The target was an HTH arsR-type domain-containing protein.

Target sequence: MGKYDPAIQEIFHALADPTRCAIVAALGQGPCTVSMLAEPFQMALPSLMKHLAVLERSGVVRSHKQGRIRTCELVPARLEQAEQWLAAQRAVWEARADRMVAFVETLHRQEQAHGRGRR

Starting minibinder sequence: SASRLRRALRAALRSFERMQRLFERYQRRYAGNPEFQRFFKDLFGQDSEEYERALRRLIRLLRRILASD

Predicted starting complex, target first:
């Protein structure tokens, strides 16, 4: 297992928070201004900006400022990267689990055969 | 999309939890069996304790993400 892609670790840490998951869900409907995001969460603006900074640092969200208005949007390629990584890990671990079960069955059959052979 | 990612998270978590259960069961039963220990090292390429710790850490992280919804 060990450490591997820090970008993937950053994505998962950014998503391990209810507020950030809700922000991502809101942005799933399209780009939103910071003002549009602030109202549903009923939280102080500095706290919302802290969450957005975490999401931006992970690459899940990007923003653009035009004048006094900041607009946020998802980076779909980043979410897809995480999804693809999970699928690859699942495939590796399922194959390893299957091989371990098969090997243990071999050990179990050897134990059964020796017990029966004593009779 | 976010929905696809959540489905992938759930599927991966089920697989990781299956492996965790197998590790716990077979390590307890076969820890002193040299054939099992050789098989494990060949399959994972490293120390089984290190793999178990890494797997527990990953499972906790994924559970936190899914519980955050």
């Amino acid at each position: 297992m060990g450490k591997y892609d820090p970008a993937i670790q950053e994505i998962f840490h950014a998503l391990a928070d209810p507020t950030r998951c809700a922000i991502v869900a809101a942005l799933g409907q399209g780009p939103c201004t910071v003002s549009m995001l602030a109202e549903p969460f009923q939280m102080a603006l500095p706290s919302l900006m802290k969450h957005l900074a975490v999401l931006e640092r992970s690459g899940v969200v990007r923003s653009h400022k035009q004048g006094r208005i900041r607009t946020c949007e998802l980076v779909p390629a980043r979410l897809e990267q995480a999804e693809q990584w999970l699928a690859a890990q699942r495939a590796v671990w399922e194959a390893r689990a299957d091989r371990m079960v098969a090997f243990v069955e071999t050990l179990h059959r050897q134990e059964q055969a020796h017990g029966r052979g004593r009779r | 999309s976010a929905s696809r990612l959540r489905r992938a998270l759930r599927a991966a978590l089920r697989s990781f939890e299956r492996m965790q259960r197998l590790f716990e069961r077979y390590q307890r039963r076969y820890a002193g069996n040299p054939e099992f220990q050789r098989f494990f090292k060949d399959l994972f390429g490293q120390d089984s304790e290190e793999y178990e710790r890494a797997l527990r850490r990953l499972i906790r992280l994924l559970r936190r993400i899914l519980a955050s919804d």

All structures and binding effects described here were predicted by computation, and none was measured.

## Mutant 1: position 54

Mutating A to L at position 54 was predicted to be neutral for binding, relative to the starting design. The alanine, in the binder's third helix, had no consistent partner, whereas the longer leucine reached target K3. Elsewhere, binder S15 met target R90 and binder L62 left target L86. The added contact near the target's N-terminus apparently offered little, and the starting design remained the running best.

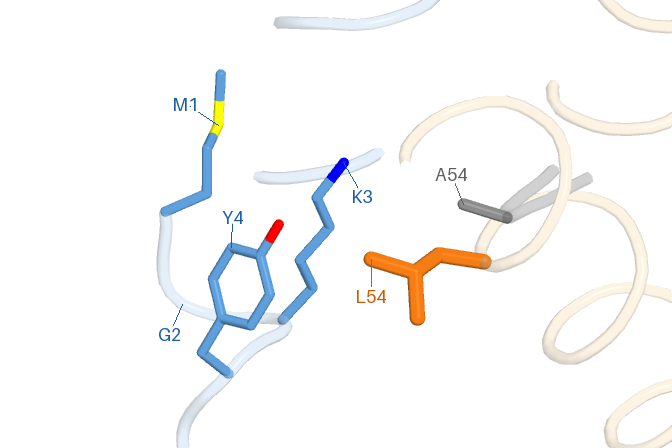
A to L at position 54 beside target M1, G2, K3 and Y4, with the old side chain in gray, the new one in orange and target residues in blue. Only one of the repeated predictions is pictured each time, with dashes for its possible hydrogen bonds; a bond that most other predictions lack is treated as absent in the text.

## Mutant 2: positions 29, 39 and 68

The mutant combining R to Y at position 29, F to W at position 39 and S to N at position 68 behaved in the model as a binder equivalent to the running best. In the first helix, R29 had only grazed target H108, and tyrosine found no lasting partner. In the second, tryptophan covered the same target residues as phenylalanine had: R99, M100 and F103. At position 68, asparagine kept target P18 but exchanged D17 for C21. The larger ring thus reached nothing new, and the mutations were not retained.

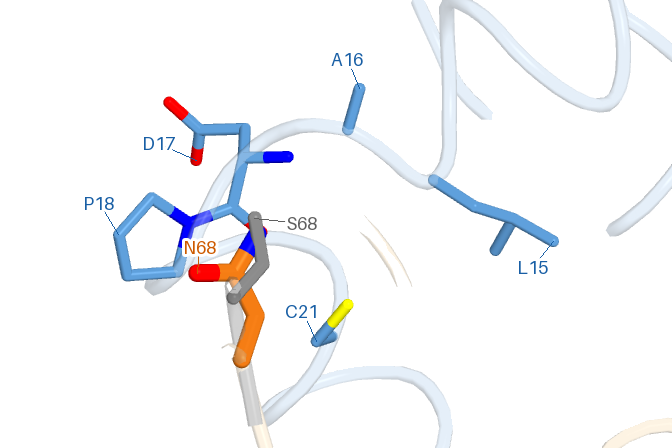
S to N at position 68, with target residues L15 to P18 and C21.

## Mutant 3: position 19

Were M to P at position 19 adopted, the target was predicted to be held more weakly. Proline still lay against target W93 and A97, as methionine had, but binder F23 lost target W93 and binder E35 lost target L107. Proline lacks the amide hydrogen needed for a helical hydrogen bond, so strain in the middle of the first helix was a plausible cause. Methionine was kept.

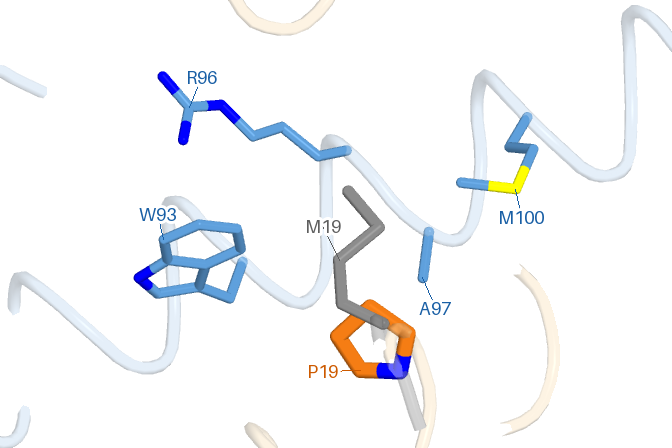
M to P at position 19, with target W93, R96, A97 and M100.

## Mutant 4: positions 19, 39 and 61

Next to the running best, the mutant carrying M to F at position 19, F to N at position 39 and L to F at position 61 was computed to bind about equally well. Phenylalanine at 19 preserved the packing against target W93 and A97. The small, polar N39 gave up target R99 and M100, keeping only F103, while F61 traded target F12 for Y4, Q9 and W85. Nearby, binder L43 reached target F103, binder F44 reached target R99, and binder Q46 formed a hydrogen bond with target R96. Gains may have offset losses, and the running best was unchanged.

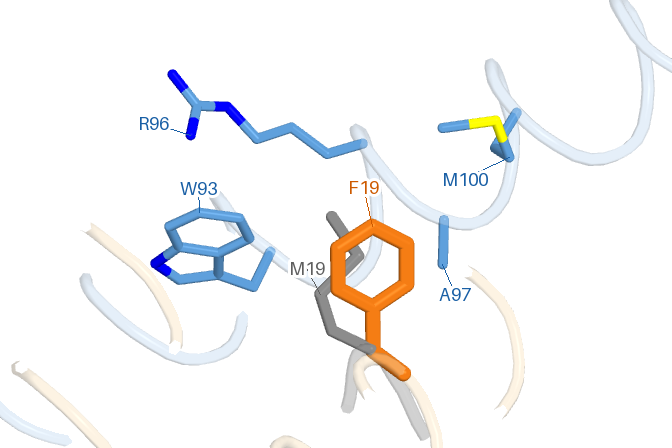
M to F at position 19, with target W93, R96, A97 and M100.

## Mutant 5: position 65

With I to V at position 65, the predicted association with the target was stronger than in the running best. Isoleucine, late in the third helix, had rested on target F12 and A16. Valine kept both and added L15, while binder L62 moved from target L86 to F12. Being shorter by one carbon, valine probably let the helix settle more closely onto this hydrophobic patch. This mutant became the running best.

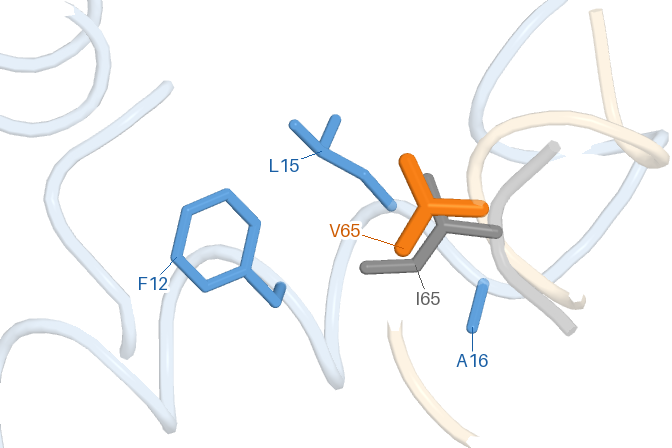
I to V at position 65, with target F12, L15 and A16.

## Mutant 6: position 39

In the presence of F to Q at position 39, modelled binding appeared diminished. Glutamine retained target F103 but lost R99 and M100, and farther away the salt bridge between binder R18 and target D98 disappeared. A polar amide was presumably a poor replacement for a ring lying over methionine and the aliphatic part of arginine. Asparagine had shed the same local contacts in mutant 4 without a net penalty, but there the accompanying mutations may have compensated. F39 was kept.

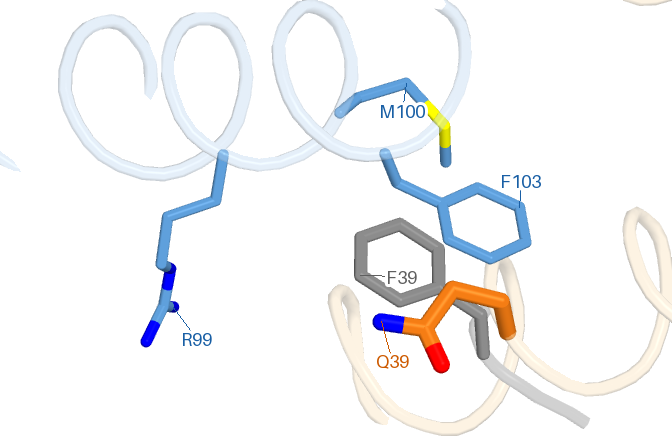
F to Q at position 39, with target R99, M100 and F103.

## Mutant 7: position 40

Relative to the running best, F to V at position 40 was expected to be neutral for binding. Phenylalanine had touched target M100, which valine no longer reliably reached. That contact seemed dispensable, perhaps because binder Y26 and F39 also covered M100. The mutation was not carried forward.

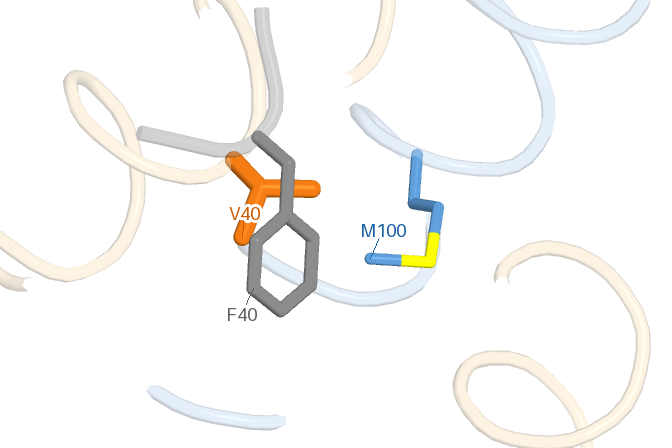
F to V at position 40, with target M100.

## Mutant 8: position 68

The mutant with S to A at position 68 behaved, by prediction, much like the running best. Serine, at the end of the third helix, had formed a hydrogen bond with the backbone of target D17. Alanine could not, but it preserved the packing against target A16, D17 and P18. The hydrogen bond probably contributed little, as is common where water can supply an alternative partner. Serine stayed.

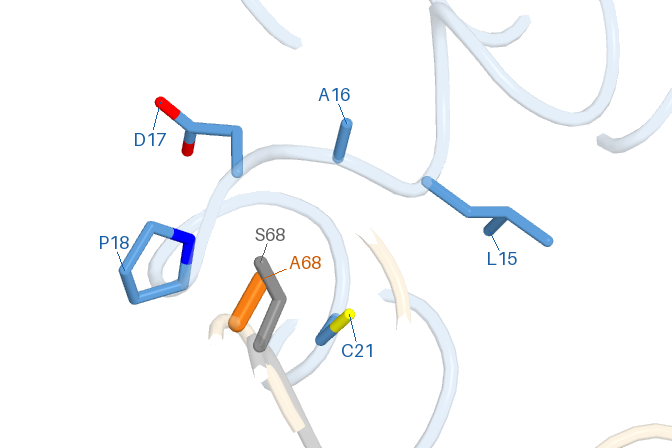
S to A at position 68, with target residues L15 to P18 and C21.

## Mutant 9: positions 61, 62 and 68

Were L to I at position 61, L to R at position 62 and S to N at position 68 adopted together, the target was expected to be held far more weakly. Isoleucine kept target F12 but lost H13, and arginine abandoned F12 without finding another stable partner. Asparagine lost the hydrogen bond to target D17 and only brushed P18. Binder V65 also came away from target F12.

N68 had been tolerated in mutant 2, so a charge at the formerly hydrophobic position 62 was a reasonable suspect, although it was never tested alone. All three mutations were discarded.

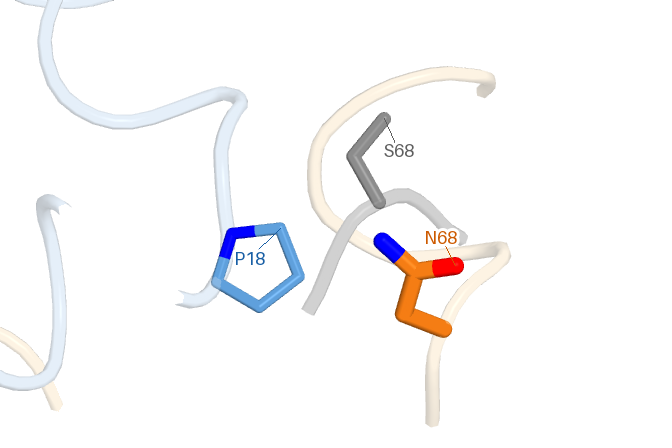
S to N at position 68 near target P18, with the old binder superimposed on the new pose.

## Mutant 10: positions 12, 18 and 44

Compared with the running best, the mutant bearing A to D at position 12, R to M at position 18 and F to W at position 44 was predicted to bind far worse. Aspartate gained a salt bridge with target R90 but, like the alanine before it, lay against the nonpolar target L86. Methionine at 18 forfeited the salt bridges with target E94 and D98. Tryptophan at 44 kept target W93 and R96 but lost M100. Both the carboxylate beside a leucine and the missing arginine could have been costly, and their effects could not be separated. The mutant was set aside.

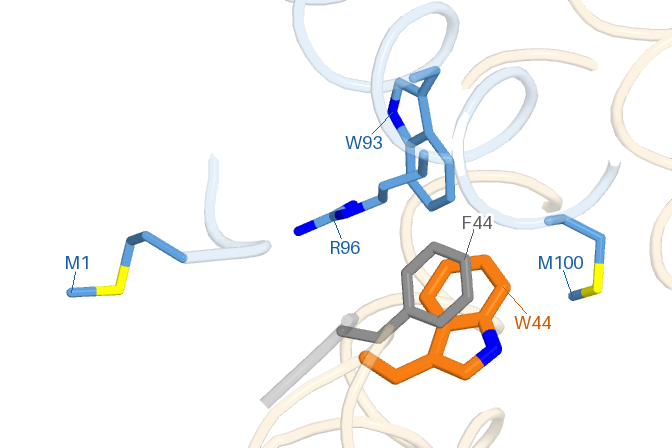
F to W at position 44, with target M1, W93, R96 and M100.

## Mutant 11: position 44

With F to M at position 44, the computed interaction was about as strong as in the running best. Methionine, at the end of the second helix, held target W93 and R96 while releasing M100, just as tryptophan had. This suggested that a flexible hydrophobic chain sufficed here, and that the lost M100 contact was unlikely by itself to explain mutant 10. F44 remained.

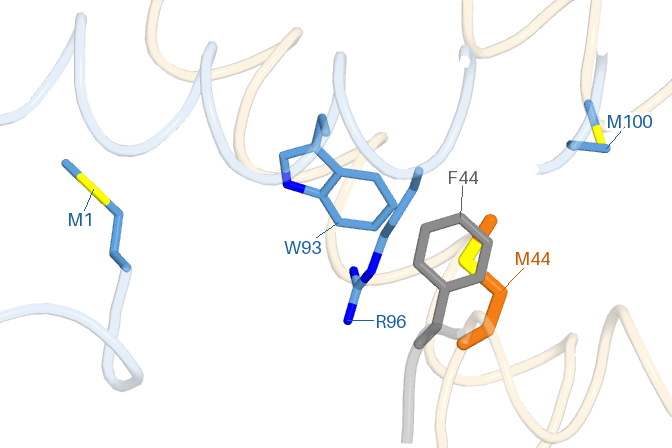
F to M at position 44, with target M1, W93, R96 and M100.

## Mutant 12: position 22

In the presence of L to V at position 22, predicted binding appeared reduced. Leucine had spanned target A97 and V101, whereas valine contacted M100 and V101. The exchange alone did not clearly account for the decline. Valine may have been too short to fill the space over target A97, and its branching next to the backbone also suits a helix less well. Leucine was retained.

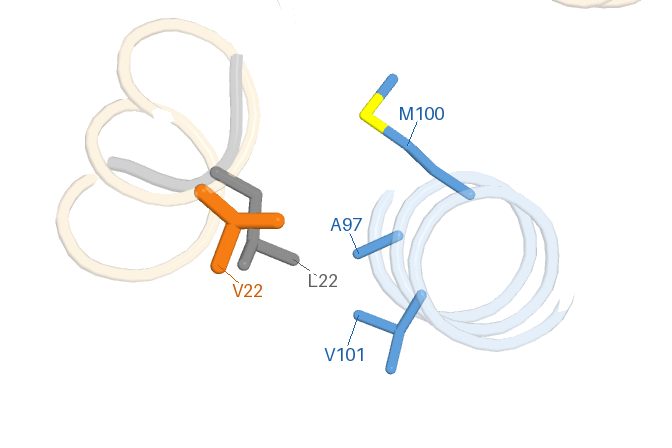
L to V at position 22, with target A97, M100 and V101.

## Mutant 13: position 51

Mutating Y to F at position 51 was predicted to be beneficial for binding, relative to the running best. Both rings packed from the third helix against target M1 and W93, and the only other change was that binder L58 left target W85. The contacts therefore did not explain the gain. Possibly, removing the hydroxyl avoided the cost of stripping water from a polar group among nonpolar neighbours. This mutant, which also carried V65, became the running best.

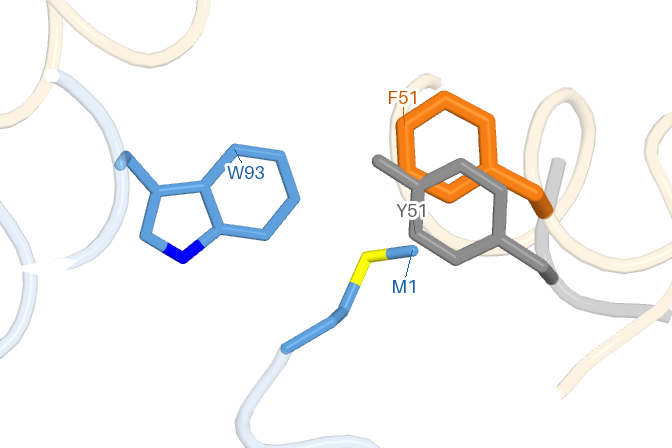
Y to F at position 51, with target M1 and W93.

## Mutant 14: position 15

In the model, the mutant with S to A at position 15 behaved as a binder on a par with the running best. Serine, in the first helix, had donated a hydrogen bond to target E94. Alanine lost that bond but packed against both E94 and R90 of the target. As at position 68, the hydroxyl seemed optional. The mutation was not kept.

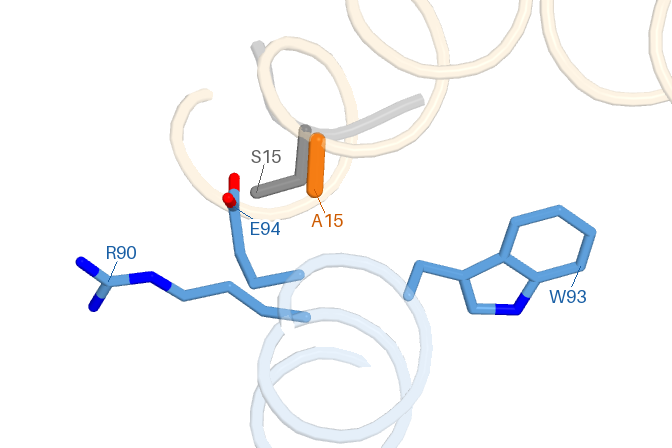
S to A at position 15, with target R90, W93 and E94.

## Mutant 15: positions 5, 18 and 26

Were L to A at position 5, R to N at position 18 and Y to E at position 26 adopted, the computed hold on the target would be far weaker. Alanine lost target A82 and scarcely reached E83. Asparagine lost the salt bridges with target E94 and D98, along with the packing on A97. Glutamate kept target V104 but gave up M100 and V101, and the binder shifted on the target.

Contacts had been removed along the length of the first helix, so no single mutation could be blamed. As in mutant 10, however, replacing R18 coincided with a large predicted loss. The running best stood.

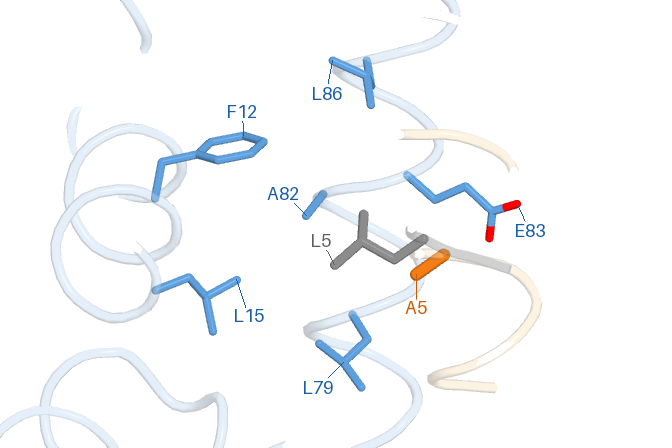
L to A at position 5, with target F12, L15, L79, A82, E83 and L86.

## Mutant 16: position 54

Next to the running best, the mutant with A to Q at position 54 was predicted to bind equally well. Alanine by now touched target M1, whereas glutamine made no persistent contact. Together with the leucine of mutant 1, this suggested a peripheral position with little preference for size or polarity. Alanine was left in place.

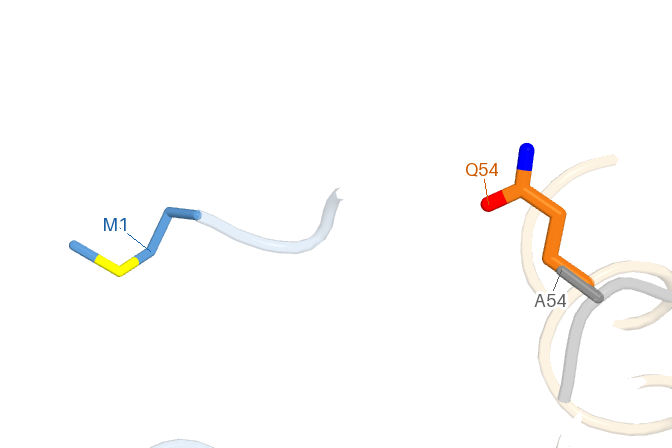
A to Q at position 54, with target M1.

## Mutant 17: positions 5, 16 and 69

With L to F at position 5, F to L at position 16 and D to Q at position 69, the predicted interaction was stronger than in the running best. Phenylalanine at 5 kept target A82 and E83 and extended to F12, L15 and L86. Leucine at 16 stayed on target W93 while exchanging Q89 for M1. The terminal residue 69 merely grazed target C21 in either form. In addition, binder S15 and the backbone of binder A11 formed hydrogen bonds with target R90, and binder L58 reached target W93.

Fuller occupation of the hydrophobic pocket by F5 was an attractive explanation, but no mutant isolated it. All three mutations were carried forward.

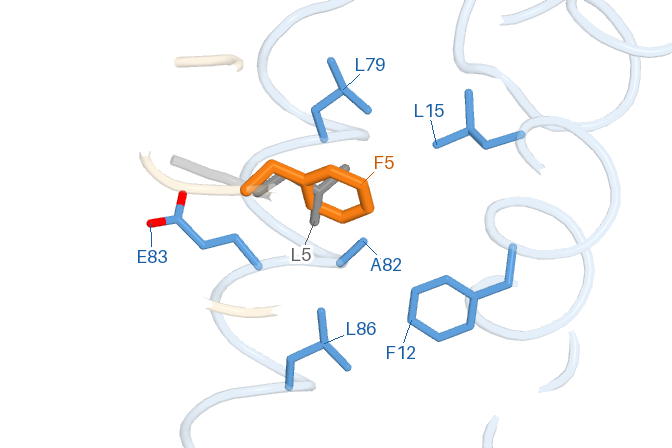
L to F at position 5, with target F12, L15, L79, A82, E83 and L86.

## The final design and the target's preferences

Mutant 17 was the best design overall and was predicted to bind far better than the starting design, with a confidently modelled interface. It carried L to F at position 5, F to L at position 16, Y to F at position 51, I to V at position 65 and D to Q at position 69.

Final sequence: SASRFRRALRAALRSLERMQRLFERYQRRYAGNPEFQRFFKDLFGQDSEEFERALRRLIRLLRRVLASQ

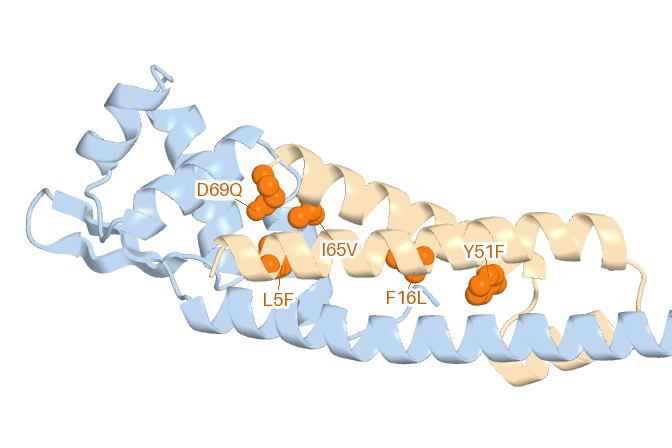
The final complex, with the target in pale blue, the binder in pale orange and the side chains that differ from the start as orange spheres.

The predictions favored hydrophobic coverage of two regions of the target. Around target F12, L15, A16 and L86, they preferred a compact valine at binder position 65, and the best design surrounded F12 with binder F5, L61 and L62 as well. Along the target helix from W93 to L107, they preferred leucine over valine at binder position 22 and a large nonpolar residue at 19, with the rings of binder Y26 and F39 covering target M100. Near target M1 and W93, phenylalanine was favored over tyrosine at binder position 51. Among polar contacts, the pairing of binder R18 with target E94 and D98 seemed most worth preserving, although R18 was never changed alone.

Binder positions 15, 40, 44, 54 and 68 tolerated at least some substitution. The predictions argued against proline at position 19 and glutamine at 39 and, less certainly because they came with other mutations, against alanine at 5 and charged residues facing nonpolar surface at 12, 26 and 62.